# Minibinder variants against a Moraxella DUF4440 domain-containing protein

The binder covered a surface of strands, loops and a neighboring helix on a DUF4440 domain-containing protein from Moraxella. Hydrophobic side chains lay there among lysines, an arginine and glutamates. All structures and binding effects described here were computed, and none was measured at the bench.

Target sequence: MGLGLVAALGAATLISAPAHAISESSVQAYAAAMNQAANSQNIGQISRLISDEVIVSLTRNGKTANLDKNGYLQLLQKSWSKSTNYCYNIRISDVVITGNQARAQVVTTETWTENGKPVKLITTSRATLSESGSNAVLLRSVSQVTIN

Starting binder, 94 residues: SRLRRRRGAPVDDYNLWMFMIYAKNEEDAPFADVLAKAAEGLSEEEVDRLVDIFFDAESLDEAIREAARYLGEVLGEDAEEVEEDLRELLRELQ

The predicted pose of the binder on its target:
Amino acid sequence: MGLGLVAALGAATLISAPAHAISESSVQAYAAAMNQAANSQNIGQISRLISDEVIVSLTRNGKTANLDKNGYLQLLQKSWSKSTNYCYNIRISDVVITGNQARAQVVTTETWTENGKPVKLITTSRATLSESGSNAVLLRSVSQVTIN
Amino acid sequence: SRLRRRRGAPVDDYNLWMFMIYAKNEEDAPFADVLAKAAEGLSEEEVDRLVDIFFDAESLDEAIREAARYLGEVLGEDAEEVEEDLRELLRELQ
């Protein structure tokens, strides 16, 4: 019974998806929530969008760092403390739902000023989201980072 | 210097990421790894200073010299000796 059945547009037999089932709309809600939380630099809102078991893999120039939840949150707080005029944009595409997980392509663009110099950071990642109550939360991210 | 003891040590992924984000190109990226090794045991403020040095430098050569000067002050070691150790660590990585 595929995920297309949950979207069950044609059948008069409407089977309600569980209120907390992961869907493309819950993935887009995650993107909107992440966009709002990051632009307000609200670490508590970020923390609720990230699984306690998250692993964030960041690769740049052939080197990879792997961060657990606390490490990733500390990185964000440190970066924000050094920035002015921070701006964040997230776009999610190519969503594939499998069971209670979604995999998606994610592109984030961050811009800020640090020590009087402009910084633009673009992250392209493959993310795994899982359902958590009424929300989709980040479970895994495998990312390539570029700075322009 | 004490940096020689760090040749094979594991690198804190948080520190590695802090330096990787500011590498300008692939040529500079191995120095992020060197800085992450050198940063083990330093305070948060001291790591931030190395990040600033790496970000502000106009060339890799300048980054190495300025990092060595700062690390020499922090570690109580001769800056020229620290610089040689940083360059040797860098050569080992490529």
């Amino acid at each position: 019974m595929g995920l297309g059945l949950v979207a069950a547009l044609g059948a008069a037999t409407l089977i309600s998806a569980p209120a907390h089932a992961i869907s493309e709309s819950s993935v887009q809600a995650y993107a909107a929530a992440m966009n709002q939380a990051a632009n307000s630099q609200n670490i508590g809102q970020i923390s609720r969008l990230i699984s306690d078991e998250v692993i964030v893999s960041l690769t740049r120039n052939g080197k990879t760092a792997n961060l657990d939840k606390n490490g990733y949150l500390q990185l964000l707080q440190k970066s924000w403390s050094k920035s002015t005029n921070y701006c964040y944009n997230i776009r999610i595409s190519d969503v594939v739902i499998t069971g209670n997980q979604a995999r998606a392509q994610v592109v984030t663009t961050e811009t800020w000023t640090e020590n009087g110099k402009p910084v633009k950071l673009i992250t392209t990642s493959r993310a795994t989201l899982s359902e958590s109550g009424s929300n989709a939360v980040l479970l895994r991210s495998v990312s390539q980072v570029t700075i322009n | 210097s004490r940096l020689r003891r760090r040749r094979g040590a594991p690198v804190d992924d948080y520190n590695l990421w802090m330096f990787m984000i500011y590498a300008k190109n692939e040529e500079d990226a191995p120095f992020a790894d060197v800085l992450a090794k050198a940063a083990e045991g330093l305070s948060e403020e001291e790591v931030d200073r190395l990040v600033d040095i790496f970000f502000d430098a106009e060339s890799l050569d300048e980054a190495i010299r300025e990092a060595a000067r700062y690390l020499g002050e922090v570690l109580g070691e001769d800056a020229e000796e620290v610089e040689e150790d940083l360059r040797e660590l860098l050569r080992e990585l490529q």

The binder's second helix supplied most of the packing, its third met target Asn61 and Lys63, and its fourth presented acidic side chains to target lysines.

## Ile21→Glu

Ile21→Glu was predicted to weaken binding greatly relative to the start. In the second helix, Ile21 had rested against target Leu121 and Ile147, its backbone hydrogen-bonded to target Arg60. The variant had no reliable bound arrangement, possibly because a carboxylate is costly to bury among hydrophobic groups.

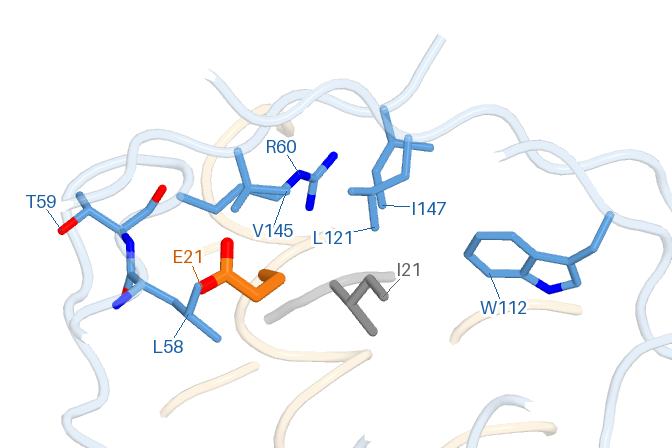
Ile21→Glu overlaid on the earlier pose, with the old side chain gray, the new one orange, and target residues including Arg60, Leu121 and Ile147 blue. The close-ups each come from a single predicted structure, whose polar contacts are dashed; the text goes by what most predictions agree on, which may be fewer bonds.

## Asp13→Thr, Leu16→Tyr, Asp48→Leu, Asp52→Phe

Together, Asp13→Thr, Leu16→Tyr, Asp48→Leu and Asp52→Phe came out far behind in the prediction. Asp13 had lain against target Ala65 and Asn66, Leu16 had grazed target Thr64, and the fourth-helix aspartates had paired with target Lys78 and Lys82. The variant could not be placed confidently, and losing those salt bridges may have contributed.

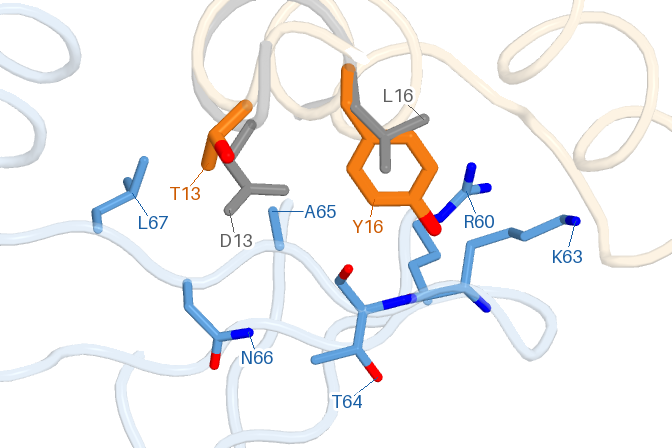
Asp13→Thr and Leu16→Tyr overlaid on the earlier pose, beside target Thr64, Ala65 and Asn66.

## Met20→Asp

The Met20→Asp variant was predicted to bind more weakly than the start. Met20 had leaned on target Lys63 and made a backbone hydrogen bond to target Arg60. The new placement was uncertain, but a short, charged aspartate probably could not reproduce methionine's flexible nonpolar packing.

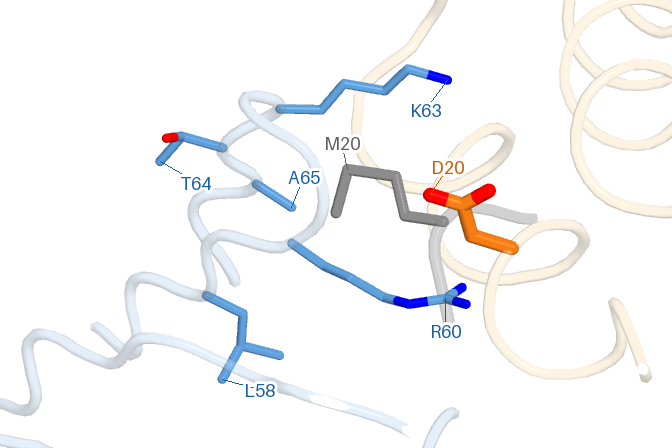
Met20→Asp with target Leu58, Arg60 and Lys63.

## Ile21→Val, Asn25→Ser, Ala29→Asn, Glu44→Ser

Combining Ile21→Val, Asn25→Ser, Ala29→Asn and Glu44→Ser was expected to reduce affinity sharply. Valine shortened the side chain facing target Leu121 and Ile147, while Ser44 removed the charge paired with target Lys78. Ala29 and, marginally, Asn25 had touched target Asn61. No dependable complex emerged, and no single replacement could be blamed.

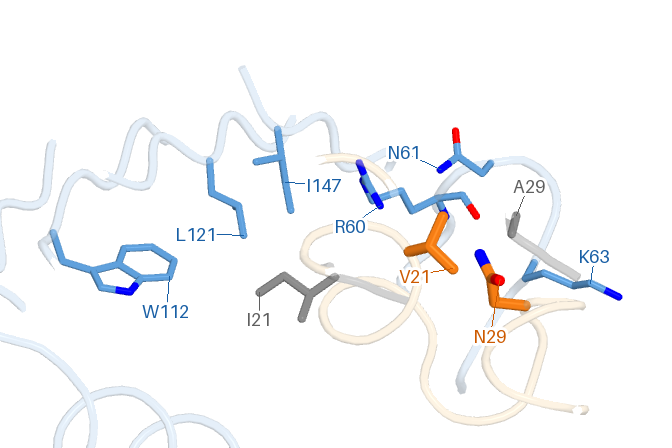
Ile21→Val and Ala29→Asn overlaid on the earlier pose, near target Asn61, Leu121 and Ile147.

## Tyr14→Pro, Leu16→Val, Ala23→Gly, Ala29→Met

With Tyr14→Pro, Leu16→Val, Ala23→Gly and Ala29→Met, the binder was predicted to bind much worse, and its position was unresolved. Tyr14 had covered target Gln74 and Leu75, and Ala23's backbone had bonded to target Arg60. Leu16 and Ala29 had bordered target Thr64 and Asn61, respectively. Proline may have disturbed the second helix, and glycine may have loosened the following loop.

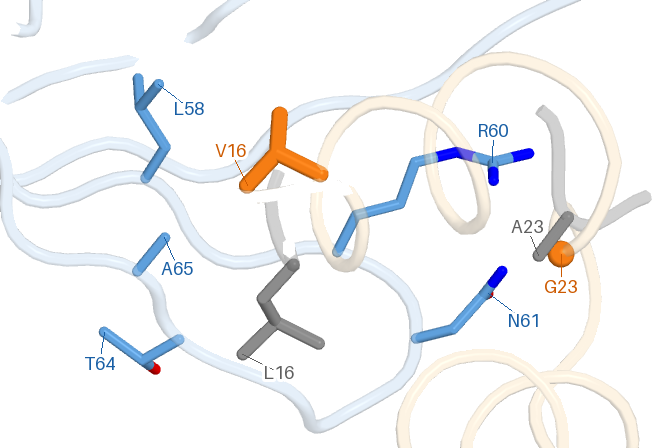
Ala23→Gly and Leu16→Val overlaid on the earlier pose, with target Arg60, Thr64 and Ala65.

## Asp13→Asn, Trp17→Tyr, Ile21→Arg, Tyr22→Phe

Asp13→Asn, Trp17→Tyr, Ile21→Arg and Tyr22→Phe were jointly predicted to strengthen binding, and this variant became the current lead. Tyr17 kept tryptophan's contacts with target Leu58, Ala65 and Leu75, exchanging target Arg60 and Val145 for Val56, Ser57 and Leu67. Arg21 lay along target Leu75 and Leu121 and formed a salt bridge with target Glu110. Its long aliphatic stem and positive tip plausibly suited this mixed patch.

Asn13 made only light contact, and Phe22 lost tyrosine's hydrogen bond to target Glu114. The credit belonged to the set as a whole.

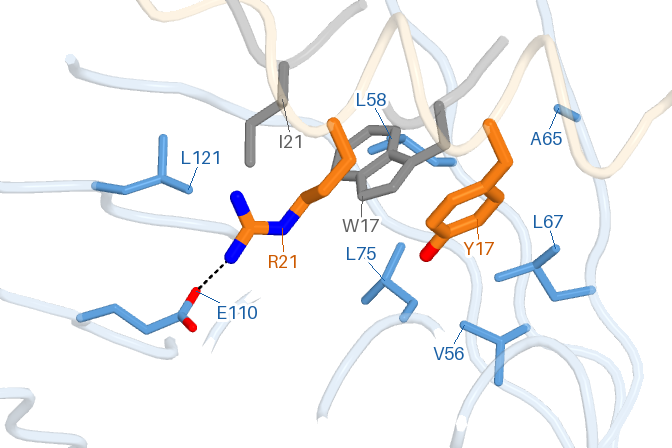
Trp17→Tyr and Ile21→Arg among target Leu58, Leu67, Leu75, Glu110 and Leu121.

## Tyr17→Trp

The reversal Tyr17→Trp came out far behind the current lead in the prediction. Tyrosine had fitted between the target's strands and its helical Leu75, whereas tryptophan yielded no trustworthy placement. Since the starting binder had accommodated tryptophan, the larger ring probably conflicted with the arrangement adopted after the neighboring replacements.

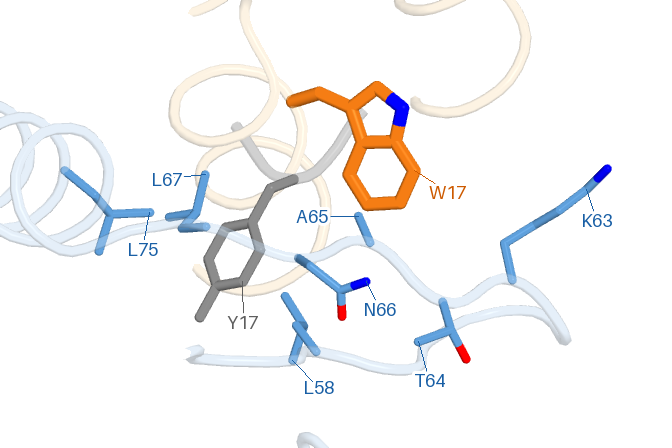
Tyr17→Trp overlaid on the earlier pose, beside target Leu58, Ala65, Leu67 and Leu75.

## Asn13→Trp

Asn13→Trp was expected to reduce affinity greatly. Asparagine had only brushed target Thr64, Ala65 and Asn66, so lost contacts hardly explained the result. The variant's pose was uncertain, and there may have been too little room for an indole beside that strand.

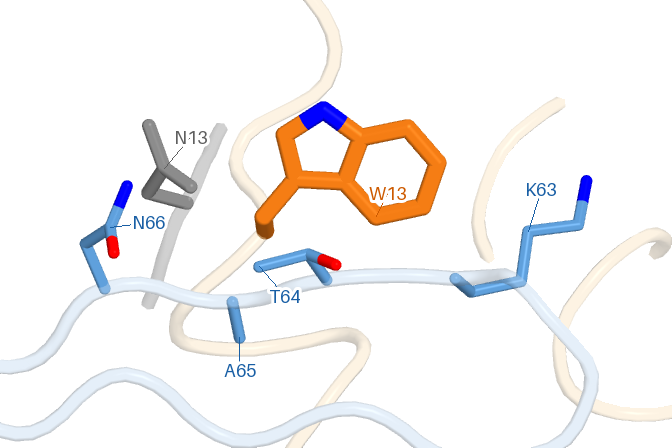
Asn13→Trp next to target Thr64, Ala65 and Asn66.

## Ala29→Val

The Ala29→Val variant was predicted to bind more tightly and became the current lead. In the preceding lead, this third-helix alanine had scarcely reached target Arg60 and Asn61. Valine settled against both, suggesting that its extra methyl groups filled a small gap.

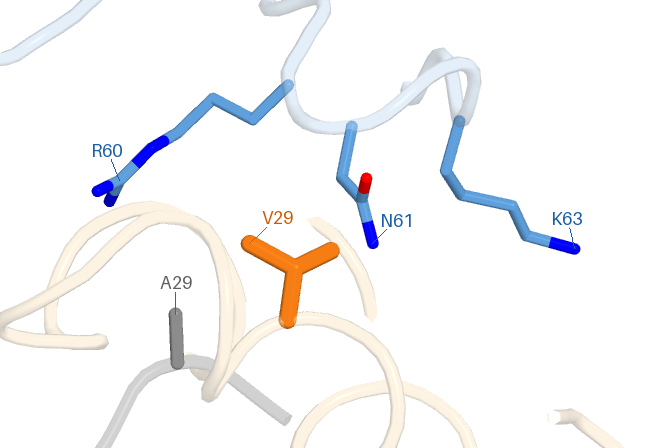
Ala29→Val facing target Arg60, Asn61 and Lys63.

## Met20→Leu, Arg21→Leu, Val29→Ala, Asp48→Glu

Much weaker binding was predicted for Met20→Leu, Arg21→Leu, Val29→Ala and Asp48→Glu together. The set removed the charge facing target Glu110 and undid the favorable valine. It also reshaped the side chain lying on target Leu58, Arg60 and Lys63 and lengthened the acid paired with target Lys78. No reliable complex was obtained, and the individual costs remained unknown.

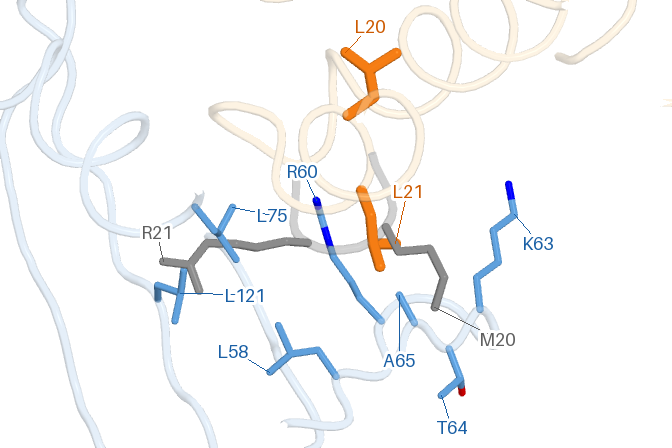
Arg21→Leu and Met20→Leu with target Leu58, Arg60, Leu75 and Leu121.

## Tyr17→Glu, Asn25→Gln, Glu44→Ala, Glu58→His

A variant carrying Tyr17→Glu, Asn25→Gln, Glu44→Ala and Glu58→His was predicted to bind far worse, in a different pose. Glu17 touched target Leu75 and Lys78 but lacked tyrosine's strand contacts, while Gln25 moved to target Ala65 and Asn66. Ala44 and His58 had no stable partners, and Glu58's salt bridge to target Lys117 was gone. Putting a charge at the largely hydrophobic center may have driven the shift.

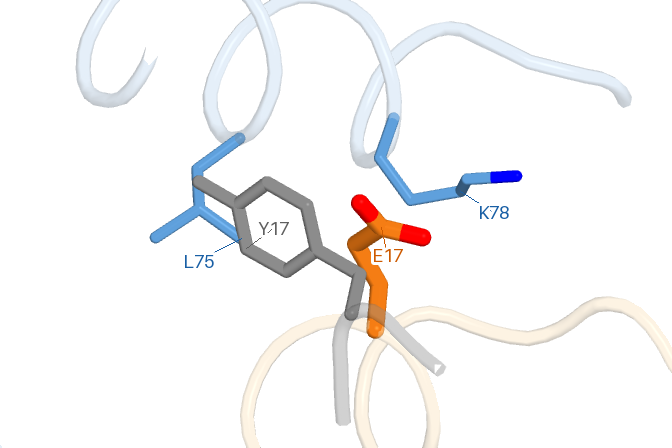
Tyr17→Glu near target Leu75 and Lys78, with the old binder overlaid on the new pose.

## Asn13→Arg, Phe22→Trp, Glu26→Asp, Phe55→Ile

Asn13→Arg, Phe22→Trp, Glu26→Asp and Phe55→Ile were predicted to weaken binding severely. Position 13 stayed in light contact, Trp22 met target Trp112, and Asp26 formed a salt bridge with target Arg60. However, Ile55 only skimmed target Glu114, where phenylalanine had covered target Glu114, Val119 and Ile147. That lost aromatic packing may have outweighed the added contacts.

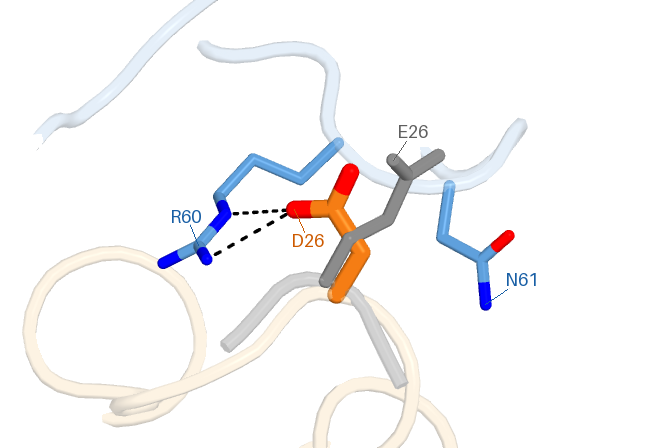
Glu26→Asp beside target Arg60 and Asn61.

## Asn13→Asp, Met18→Arg

The pair Asn13→Asp and Met18→Arg was expected to enhance affinity, and both entered the current lead. Asp13 replaced glancing contacts with packing against target Ala65 and a hydrogen bond to the backbone of target Asn66. Arg18 kept methionine's contact with target Lys78, lost target Leu75, and brought positive charge near target Lys78 and Lys82. Binder residues 14, 17 and 21 also lost some packing. The contacts pointed toward aspartate as the benefit, but neither replacement was tested alone.

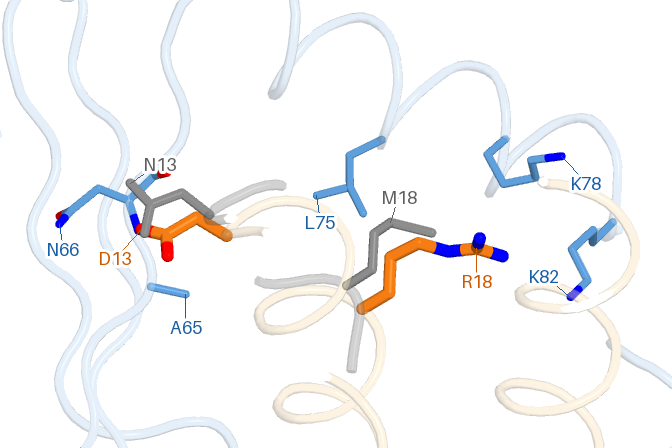
Met18→Arg and Asn13→Asp with target Ala65, Asn66, Lys78 and Lys82.

## Glu27→Leu, Phe55→Tyr

The prediction put Glu27→Leu with Phe55→Tyr far behind the current lead. Glu27 had hardly touched target Asn61, while Phe55 had rested on target Glu114, Lys117 and Val119. No convincing pose resulted. The added hydroxyl may have fitted poorly, although a cost from the leucine could not be excluded.

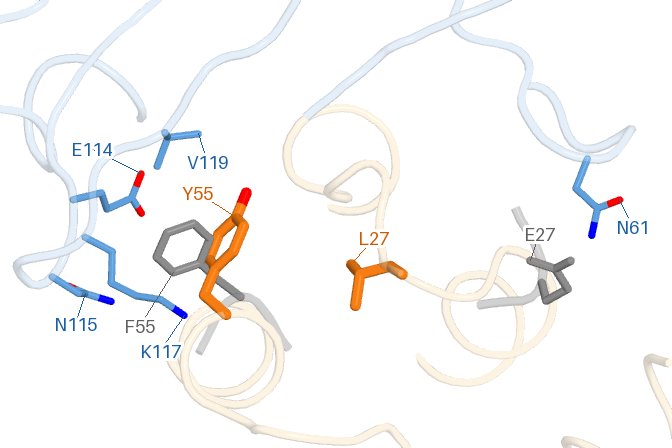
Phe55→Tyr and Glu27→Leu overlaid on the earlier pose, near target Asn61, Glu114, Lys117 and Val119.

## Tyr14→Glu, Asp52→Arg

With Tyr14→Glu and Asp52→Arg, the binder was predicted to bind more weakly. Tyr14 had spanned target Leu67, Gly71, Gln74 and Leu75. Glutamate kept only the first of these and paired with target Lys78, while binder Asp48 switched from that lysine to target Lys82. Arg52 gave up aspartate's salt bridge to target Lys82 and approached the like-charged target Lys117. Reduced packing and repulsion could both have contributed.

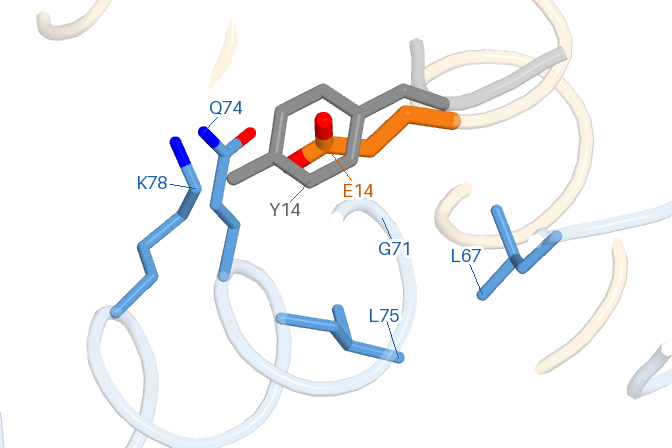
Tyr14→Glu with target Leu67, Gly71, Gln74, Leu75 and Lys78.

## What the predictions favored

The best design carried Trp17→Tyr, Met18→Arg, Ile21→Arg, Tyr22→Phe and Ala29→Val, with position 13 back at aspartate. It was predicted to bind far better than the start, with a confidently modelled interface.

Final sequence: SRLRRRRGAPVDDYNLYRFMRFAKNEEDVPFADVLAKAAEGLSEEEVDRLVDIFFDAESLDEAIREAARYLGEVLGEDAEEVEEDLRELLRELQ

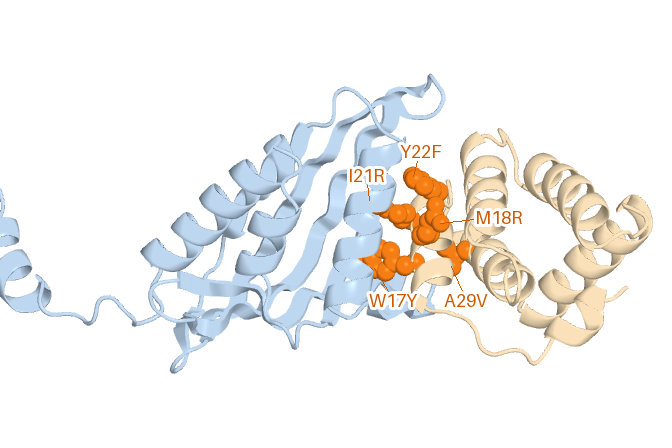
The final complex, with the target pale blue, the binder pale orange and side chains that differ from the start as orange spheres.

The predictions favored a nonpolar center on the binder's second helix: aromatic Tyr14 and Tyr17 over target Leu67 and Leu75, and flexible Met20 against target Leu58 and Arg60. Beside it, Arg21 reached target Glu110 and Phe22 met target Trp112. Single replacements supported tyrosine over tryptophan at 17 in the revised helix, and valine over alanine at 29.

Around this center, the favored design placed Asp13 by the backbone of target Asn66 and Phe55 against target Val119. Binder acids at 26, 33, 44, 48 and 52 complemented target Arg60, Lys63, Lys78 and Lys82.

The predictions argued directly against aspartate at binder position 20, glutamate at 21 and tryptophan at 13. Combined replacements suggested, less firmly, avoiding acids at 14 and 17, proline in the second helix, loss of the fourth helix's acids, and isoleucine or tyrosine at 55.